Client: An arginine on a target loop stands out at this site, meeting both an acidic side chain and aromatic rings from my 64-residue minibinder. The target is a bacterial sensory transduction regulator from Corynebacterium.

Target sequence: MTHPEHDTPIAPVSEHTVVDILEAENLDYRLQQDPTPMVRTGFINAAVSFAIEGDYLLCDSMWRGQVDAQRAATALAAVNEWNLTQLTPTLRFFESTPGTLAFSACRRLHIAQGLSRNQAGAFVMSTLDSIVACFQWLEAQFPEAITWEQGDDEHTHDGHDDRPGQADDAEEEK

Starting binder: MHKERFREIFGSDVDEYEEEIREMEEEMERSEDPSEVYKRFFDYLFAPMLGLLPKGSGWKAFRR

This is the structural model for those sequences.
């Protein structure tokens, strides 16, 4: 969450900039050295990382689903459709092991001049939101790849009859 | 190989799964469906890496 009345001057961006944003938003994370600092976070369907590489703040993410390589033409069409119609993230796929396709989504921001805290917050949170939207869209394209509980959280499904953009309808097998 | 890719995705916590990754690779070598073995293991890594399952849970039985 950004704090307009508590913004900061433009300052160099570090991994701690990202950590501070995630903590303010009550999002879990791990800060790891590997071999440079990397801030790791995620959702039930996505592994997400933030890292600084040169003059860029990079967000890389990996969708949990794995798709049969025989679906490559469909995967290419899906990736092209997303990238032609959406500004961020950039979606791509690759063969993760012979016979299997994986999907990743990425976004980067040029940070050589630094960022204020509100600029950093806007980037981090809008990027996470776009990744969630991207992978939810991808799940509609490849529902057979879903192996996890959709809408998985600590609450039982609330019985709401509307269909918001979030489903919560299955008991966790644990 | 797989460890390096997993490390890029999930971070250095993967280092503690080196034996399980080797077991996956060995199972893939003898499987008639290596992709299924890989898919199950990849899905298993999400749970421990995201805190969904204790480390060392039985990855070979993991599914959903």
């Amino acid at each position: 969450m950004t704090h307009p009345e508590h913004d900061t001057p433009i300052a160099p961006v570090s991994e701690h900039t990202v950590v501070d944003i995630l903590e303010a938003e009550n999002l879990d994370y791990r800060l790891q050295q590997d071999p440079t600092p990397m801030v790791r976070t995620g959702f039930i369907n996505a592994a997400v990382s933030f890292a600084i590489e040169g003059d860029y703040l990079l967000c890389d993410s990996m969708w949990r689903g794995q798709v049969d390589a025989q679906r490559a033409a469909t995967a290419l069409a899906a990736v092209n459709e997303w990238n032609l119609t959406q500004l961020t993230p950039t979606l791509r796929f690759f063969e993760s092991t012979p016979g299997t396709l994986a999907f990743s989504a990425c976004r980067r921001l040029h940070i050589a001049q630094g960022l204020s805290r509100n600029q950093a917050g806007a980037f981090v949170m809008s990027t996470l939101d776009s990744i969630v939207a991207c992978f939810q869209w991808l799940e509609a394209q490849f529902p057979e790849a879903i192996t996890w509980e959709q809408g998985d959280d600590e609450h039982t499904h609330d019985g709401h009859d509307d269909r918001p953009g979030q489903a919560d309808d299955a008991e966790e097998e644990k | 190989m797989h460890k390096e890719r997993f490390r890029e995705i999930f971070g250095s916590d993967v280092d503690e799964y080196e034996e399980e990754i080797r077991e996956m690779e060995e199972e893939m070598e003898r499987s008639e469906d290596p992709s299924e073995v890989y898919k199950r293991f990849f899905d298993y890594l999400f749970a421990p890496m995201l805190g969904l399952l204790p480390k060392g849970s039985g990855w070979k039985a993991f599914r959903r």

Consultant: That is target Arg64. Every structure and binding outcome here is predicted rather than measured.

Client: The first candidate changes binder serine 12 to lysine, tyrosine 38 to asparagine and arginine 64 to lysine. Ser12's backbone hydrogen-bonds to target Gln32, Tyr38 rests against target Gln66, Ser96, Thr97 and Thr100, and the binder's own Arg64 has no steady partner. Does this make a better binder?

Consultant: No, a far worse one in the prediction, with no reliable placement. Losing the tyrosine ring may matter, but the changes aren't separated.

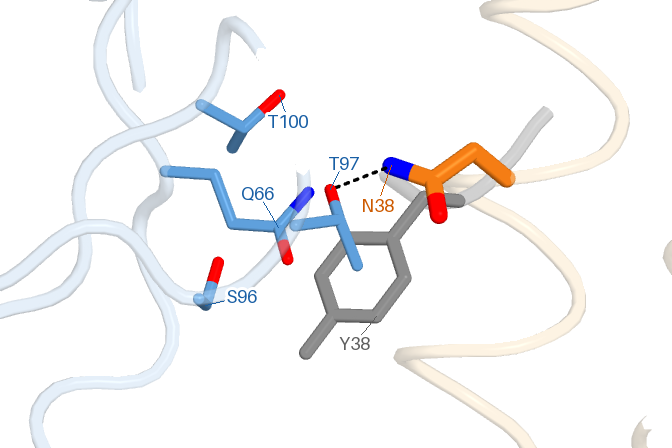
Tyrosine 38 to asparagine, old side chain gray and new orange, with target Gln66, Ser96, Thr97 and Thr100 in blue. The close-ups each come from a single predicted structure, whose polar contacts are dashed; a bond that most other predictions lack is treated as absent in the text.

Client: Would you keep or drop glycine 11 to aspartate, aspartate 13 to glutamate and arginine 64 to asparagine? Gly11 grazes target Gln32 and Arg40, and Asp13 forms a salt bridge with target Arg30.

Consultant: Drop them; predicted binding suffers greatly, and no clear pose emerges. The loop may need glycine's flexibility, or the salt bridge the shorter acid.

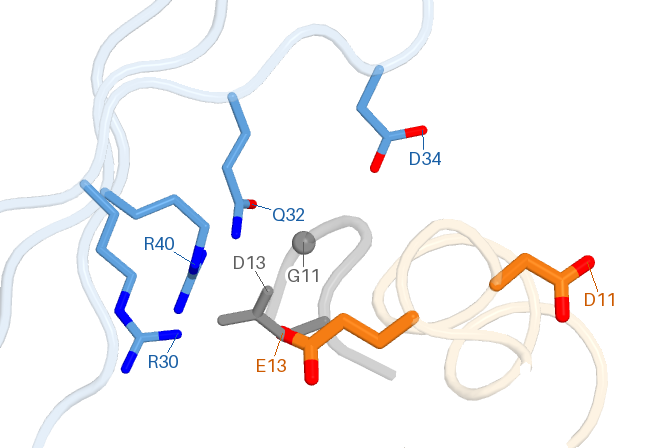
Aspartate 13 to glutamate and glycine 11 to aspartate, overlaid on the earlier pose with target Arg30, Gln32 and Arg40.

Client: Would phenylalanine 42 to tryptophan, aspartate 43 to asparagine and tyrosine 44 to tryptophan alter binding? Phe42 lies against target Arg64 and Gln66, Asp43 pairs with that arginine and hydrogen-bonds to target Thr147, and Tyr44 has no regular contact.

Consultant: Yes, predicted binding is stronger, and this becomes the parent sequence. In a shifted pose, Trp42 adds packing against target Met62 and a hydrogen bond to Arg64's backbone, while Asn43 hydrogen-bonds to target Arg64 and Thr147. Tryptophan's larger ring and NH group plausibly help, though no single change can take the credit.

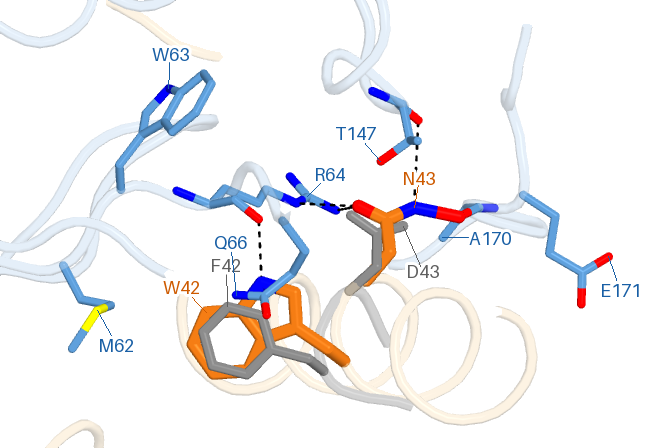
Aspartate 43 to asparagine and phenylalanine 42 to tryptophan, with target Met62, Arg64, Gln66 and Thr147.

Client: Gain, loss or neutral: serine 35 to aspartate, tyrosine 38 to tryptophan and phenylalanine 62 to leucine? Ser35 brushes target Pro98, Gly99 and Thr100, Tyr38 now meets target Ser96 and Thr97, and Phe62 has no steady partner.

Consultant: A large predicted loss. Trp38 gains hydrogen bonds to target Gln66 and Ser96, and Leu62 reaches target Val132, but Asp35 sits near target Asp68. Repulsion between those acids may contribute.

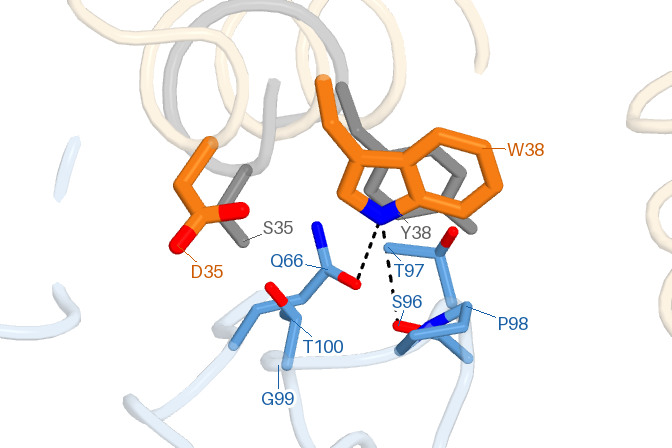
Tyrosine 38 to tryptophan and serine 35 to aspartate, with target Gln66 and Ser96 through Thr100.

Client: How would you characterise phenylalanine 46 to isoleucine? This third-helix ring nestles against target Asn45, Ala46, Ala47 and Arg64.

Consultant: Severely impaired binding is predicted, without a dependable pose. A shorter, branched side chain probably cannot cover that patch as the flat ring does.

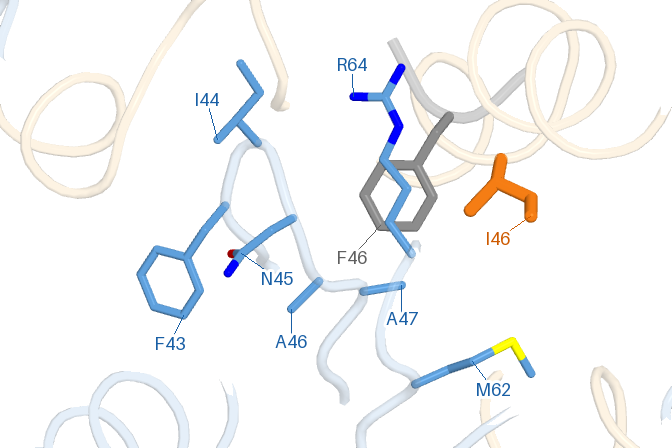
Phenylalanine 46 to isoleucine, with target Asn45, Ala46, Ala47 and Arg64.

Client: Does leucine 52 to glutamine lose affinity? Leu52, in the same helix, makes no lasting target contact.

Consultant: Yes, predicted affinity falls sharply, and the placement becomes uncertain. Contacts don't explain it; perhaps leucine supports the binder's own fold.

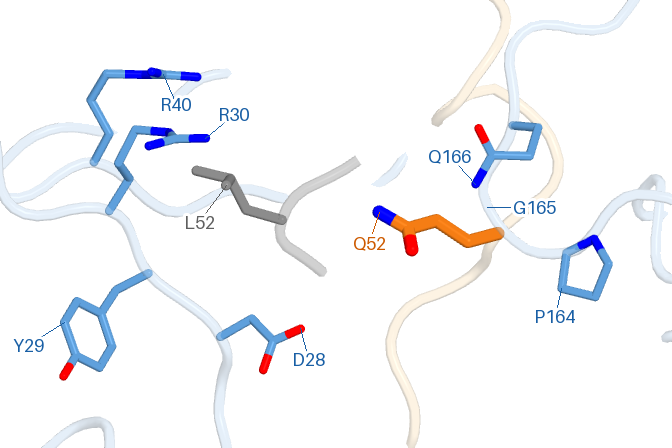
Leucine 52 to glutamine, overlaid on the earlier pose with target Asp28, Tyr29, Arg30 and Arg40.

Client: Neighbouring Gly51 also lacks a steady contact. Does glycine 51 to serine make a better binder?

Consultant: No, it is modelled as much worse, with no convincing pose. Contacts again offer no reason, though there may be no room for a side chain.

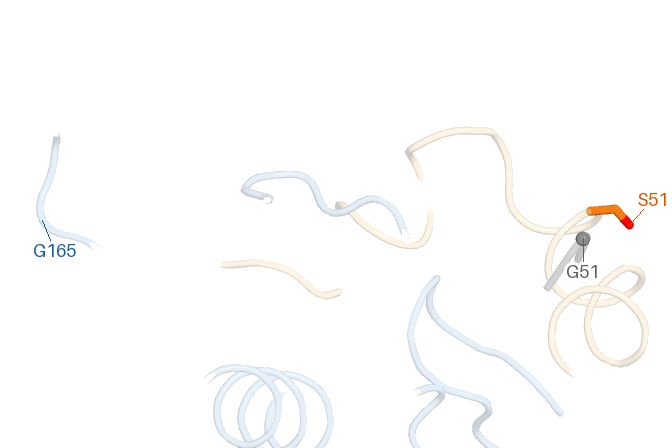
Glycine 51 to serine, with target Gly165.

Client: Keep or drop phenylalanine 46 to proline, replacing the ring against target Asn45 through Ala47 and Arg64?

Consultant: Drop it; computed binding suffers badly, and the binder has no clear position. Like isoleucine, proline removes the ring, and it may also distort the helix.

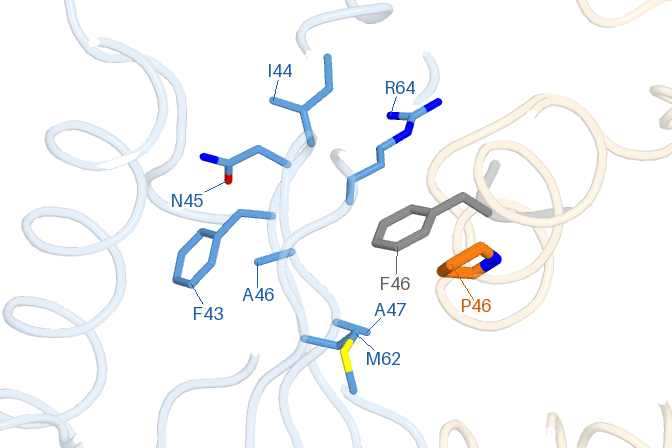
Phenylalanine 46 to proline, with target Asn45, Ala46, Ala47 and Arg64.

Client: Would a candidate with aspartate 13 to glutamate, glutamate 36 to leucine and asparagine 43 to leucine bind differently? Asp13 now engages target Arg30, Arg40 and Gln32, Glu36 has no regular partner, and Asn43 bonds to target Arg64 and Thr147.

Consultant: Yes, far more weakly by prediction, with no trustworthy pose. Leucine cannot make asparagine's side-chain hydrogen bonds, although the other changes could also be responsible.

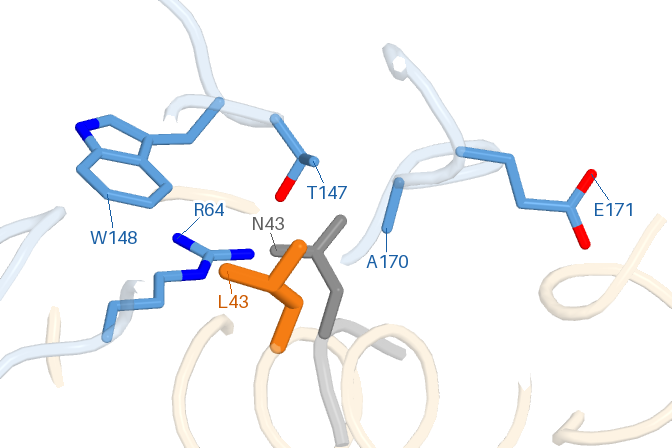
Asparagine 43 to leucine, overlaid on the earlier pose with target Arg64 and Thr147.

Client: Is phenylalanine 62 to arginine a gain, a loss or neutral? This fourth-helix residue has no steady target contact.

Consultant: Neutral in the prediction, so the parent sequence stays. Binder Arg62 only skims target Met125, probably too lightly to matter.

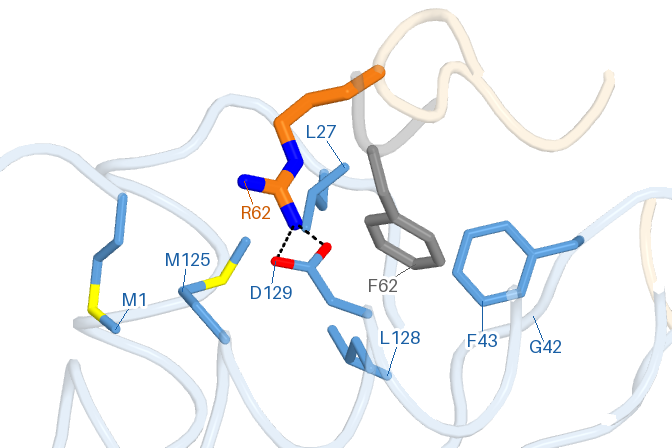
Phenylalanine 62 to arginine, with target Phe43, Met125 and Asp129.

Client: Characterise proline 54 to lysine, at a binder loop position without a lasting contact.

Consultant: Improved predicted binding, making this the parent sequence. Lys54 lies against target Asp28 and forms a backbone-to-backbone hydrogen bond with target Tyr29, which binder Leu53 now touches too. Replacing proline frees the backbone and supplies an NH, which may let the loop settle there.

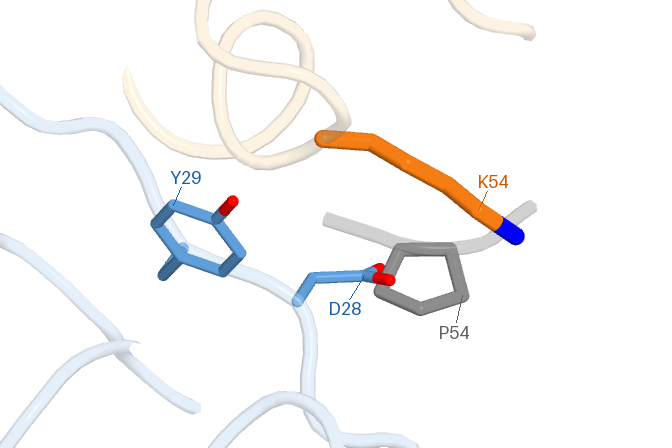
Proline 54 to lysine, with the old binder overlaid on the new pose beside target Asp28 and Tyr29.

Client: Does proline 48 to threonine cost affinity? Pro48, in the third helix, has no regular target partner.

Consultant: No, it gains predicted affinity and becomes the parent sequence. Thr48 makes no steady contact either, but the pose shifts: binder Phe10 gains contacts with target Gln32 and Arg40, while Trp42 loses its packing against target Arg64. The benefit is probably indirect, perhaps from a more regular helix.

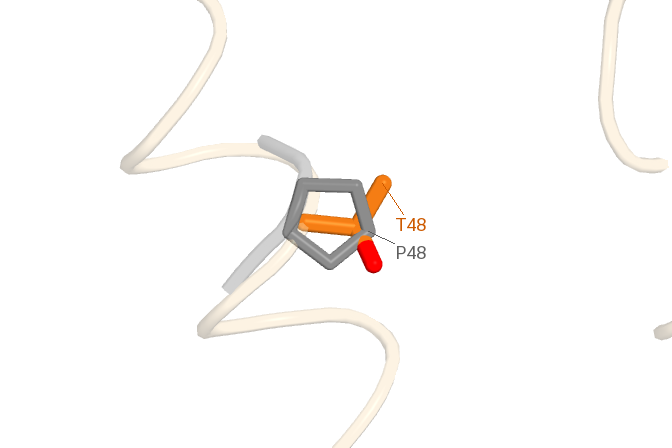
Proline 48 to threonine, with no target residue close enough to draw.

Client: Does arginine 63 to glutamate improve the binder? Arg63 has no lasting target contact.

Consultant: No, predicted binding is about the same, so it isn't carried forward. Glu63 also lacks a partner, which may be why reversing the charge matters little.

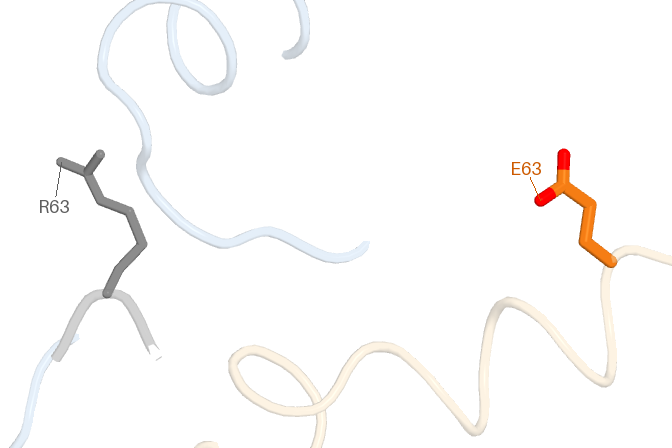
Arginine 63 to glutamate, with the old binder overlaid on the new pose and no target residue nearby.

Client: Keep or drop lysine 60 to threonine? Lys60 leans against target Asp28.

Consultant: Either way; computed binding hardly shifts, and the parent sequence stays. Thr60 gives up that contact, suggesting it is dispensable.

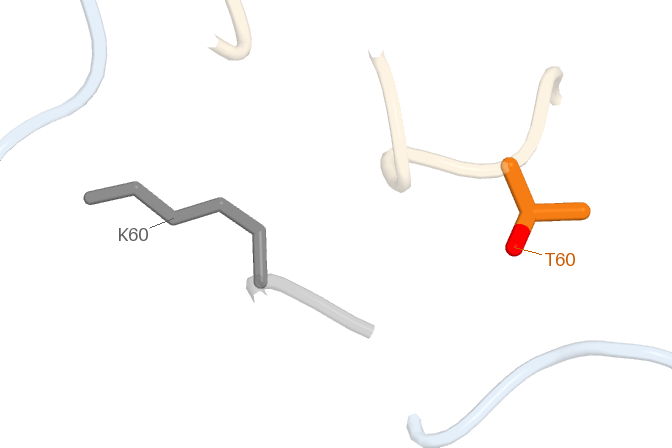
Lysine 60 to threonine, with the old binder overlaid on the new pose and no target residue nearby.

Client: Would arginine 5 to alanine alter binding? In the first helix, Arg5 touches target Phe94 and hydrogen-bonds to Ser96's backbone.

Consultant: No, essentially no difference is predicted, and Arg5 stays. Alanine loses both contacts, so they apparently contribute little.

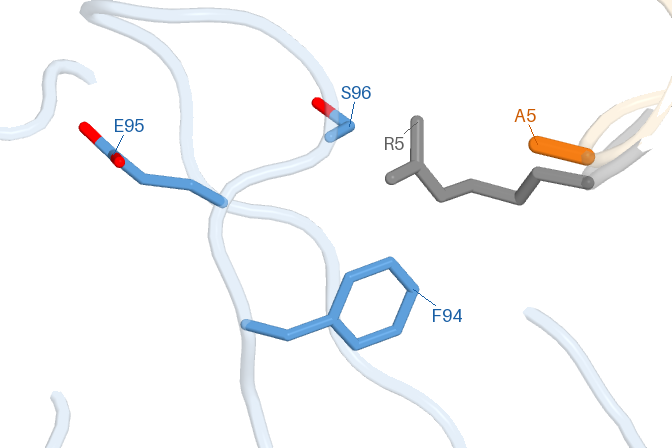
Arginine 5 to alanine, with target Phe94, Glu95 and Ser96.

Client: Gain, loss or neutral for lysine 60 to leucine, again replacing the side chain against target Asp28?

Consultant: Neutral by prediction, and not adopted. Leu60 merely grazes target Asp28, Gly42 and Phe43. As with threonine, the position seems tolerant.

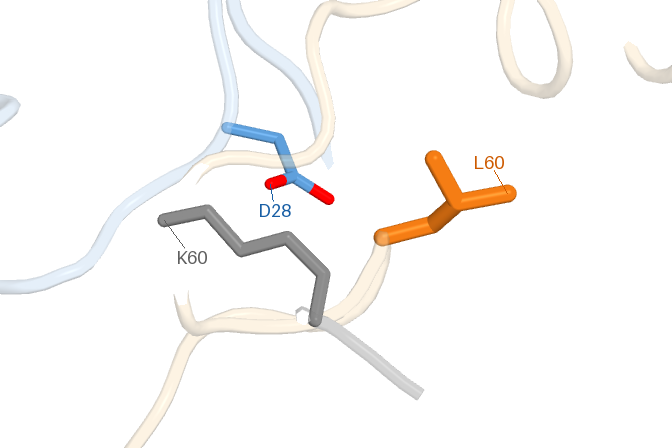
Lysine 60 to leucine, with the old binder overlaid on the new pose beside target Asp28.

Client: Which design comes out best overall?

Consultant: The one carrying Trp42, Asn43, Trp44, Thr48 and Lys54. It is predicted to bind far better than the start, with a confidently modelled interface.

Final binder: MHKERFREIFGSDVDEYEEEIREMEEEMERSEDPSEVYKRFWNWLFATMLGLLKKGSGWKAFRR

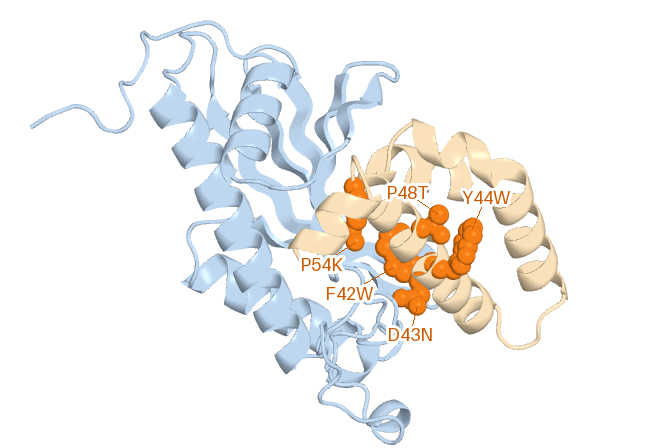
The final complex, target pale blue and binder pale orange, with side chains that differ from the start as orange spheres.

Client: What does this target want from a binder?

Consultant: The predictions favor an aromatic ring at binder position 46, against target Asn45 through Ala47 and Arg64. Nearby they favor a large, hydrogen-bonding ring at 42 and a polar amide at 43, though these arrive together with Trp44. They also prefer threonine at 48 and lysine at 54 to proline.

Binder Phe10, Leu50 and Leu53 supply hydrophobic packing, but are never varied. Aspartate at 13, facing target Arg30 and Arg40, and tyrosine at 38, against target Ser96 and Thr97, look worth retaining, while an acid at 35 looks risky; all three judgments rest on combined changes. Positions 5, 60, 62 and 63 tolerate the single changes tried. The predictions argue against disturbing Gly51 or Leu52, even though neither steadily touches the target.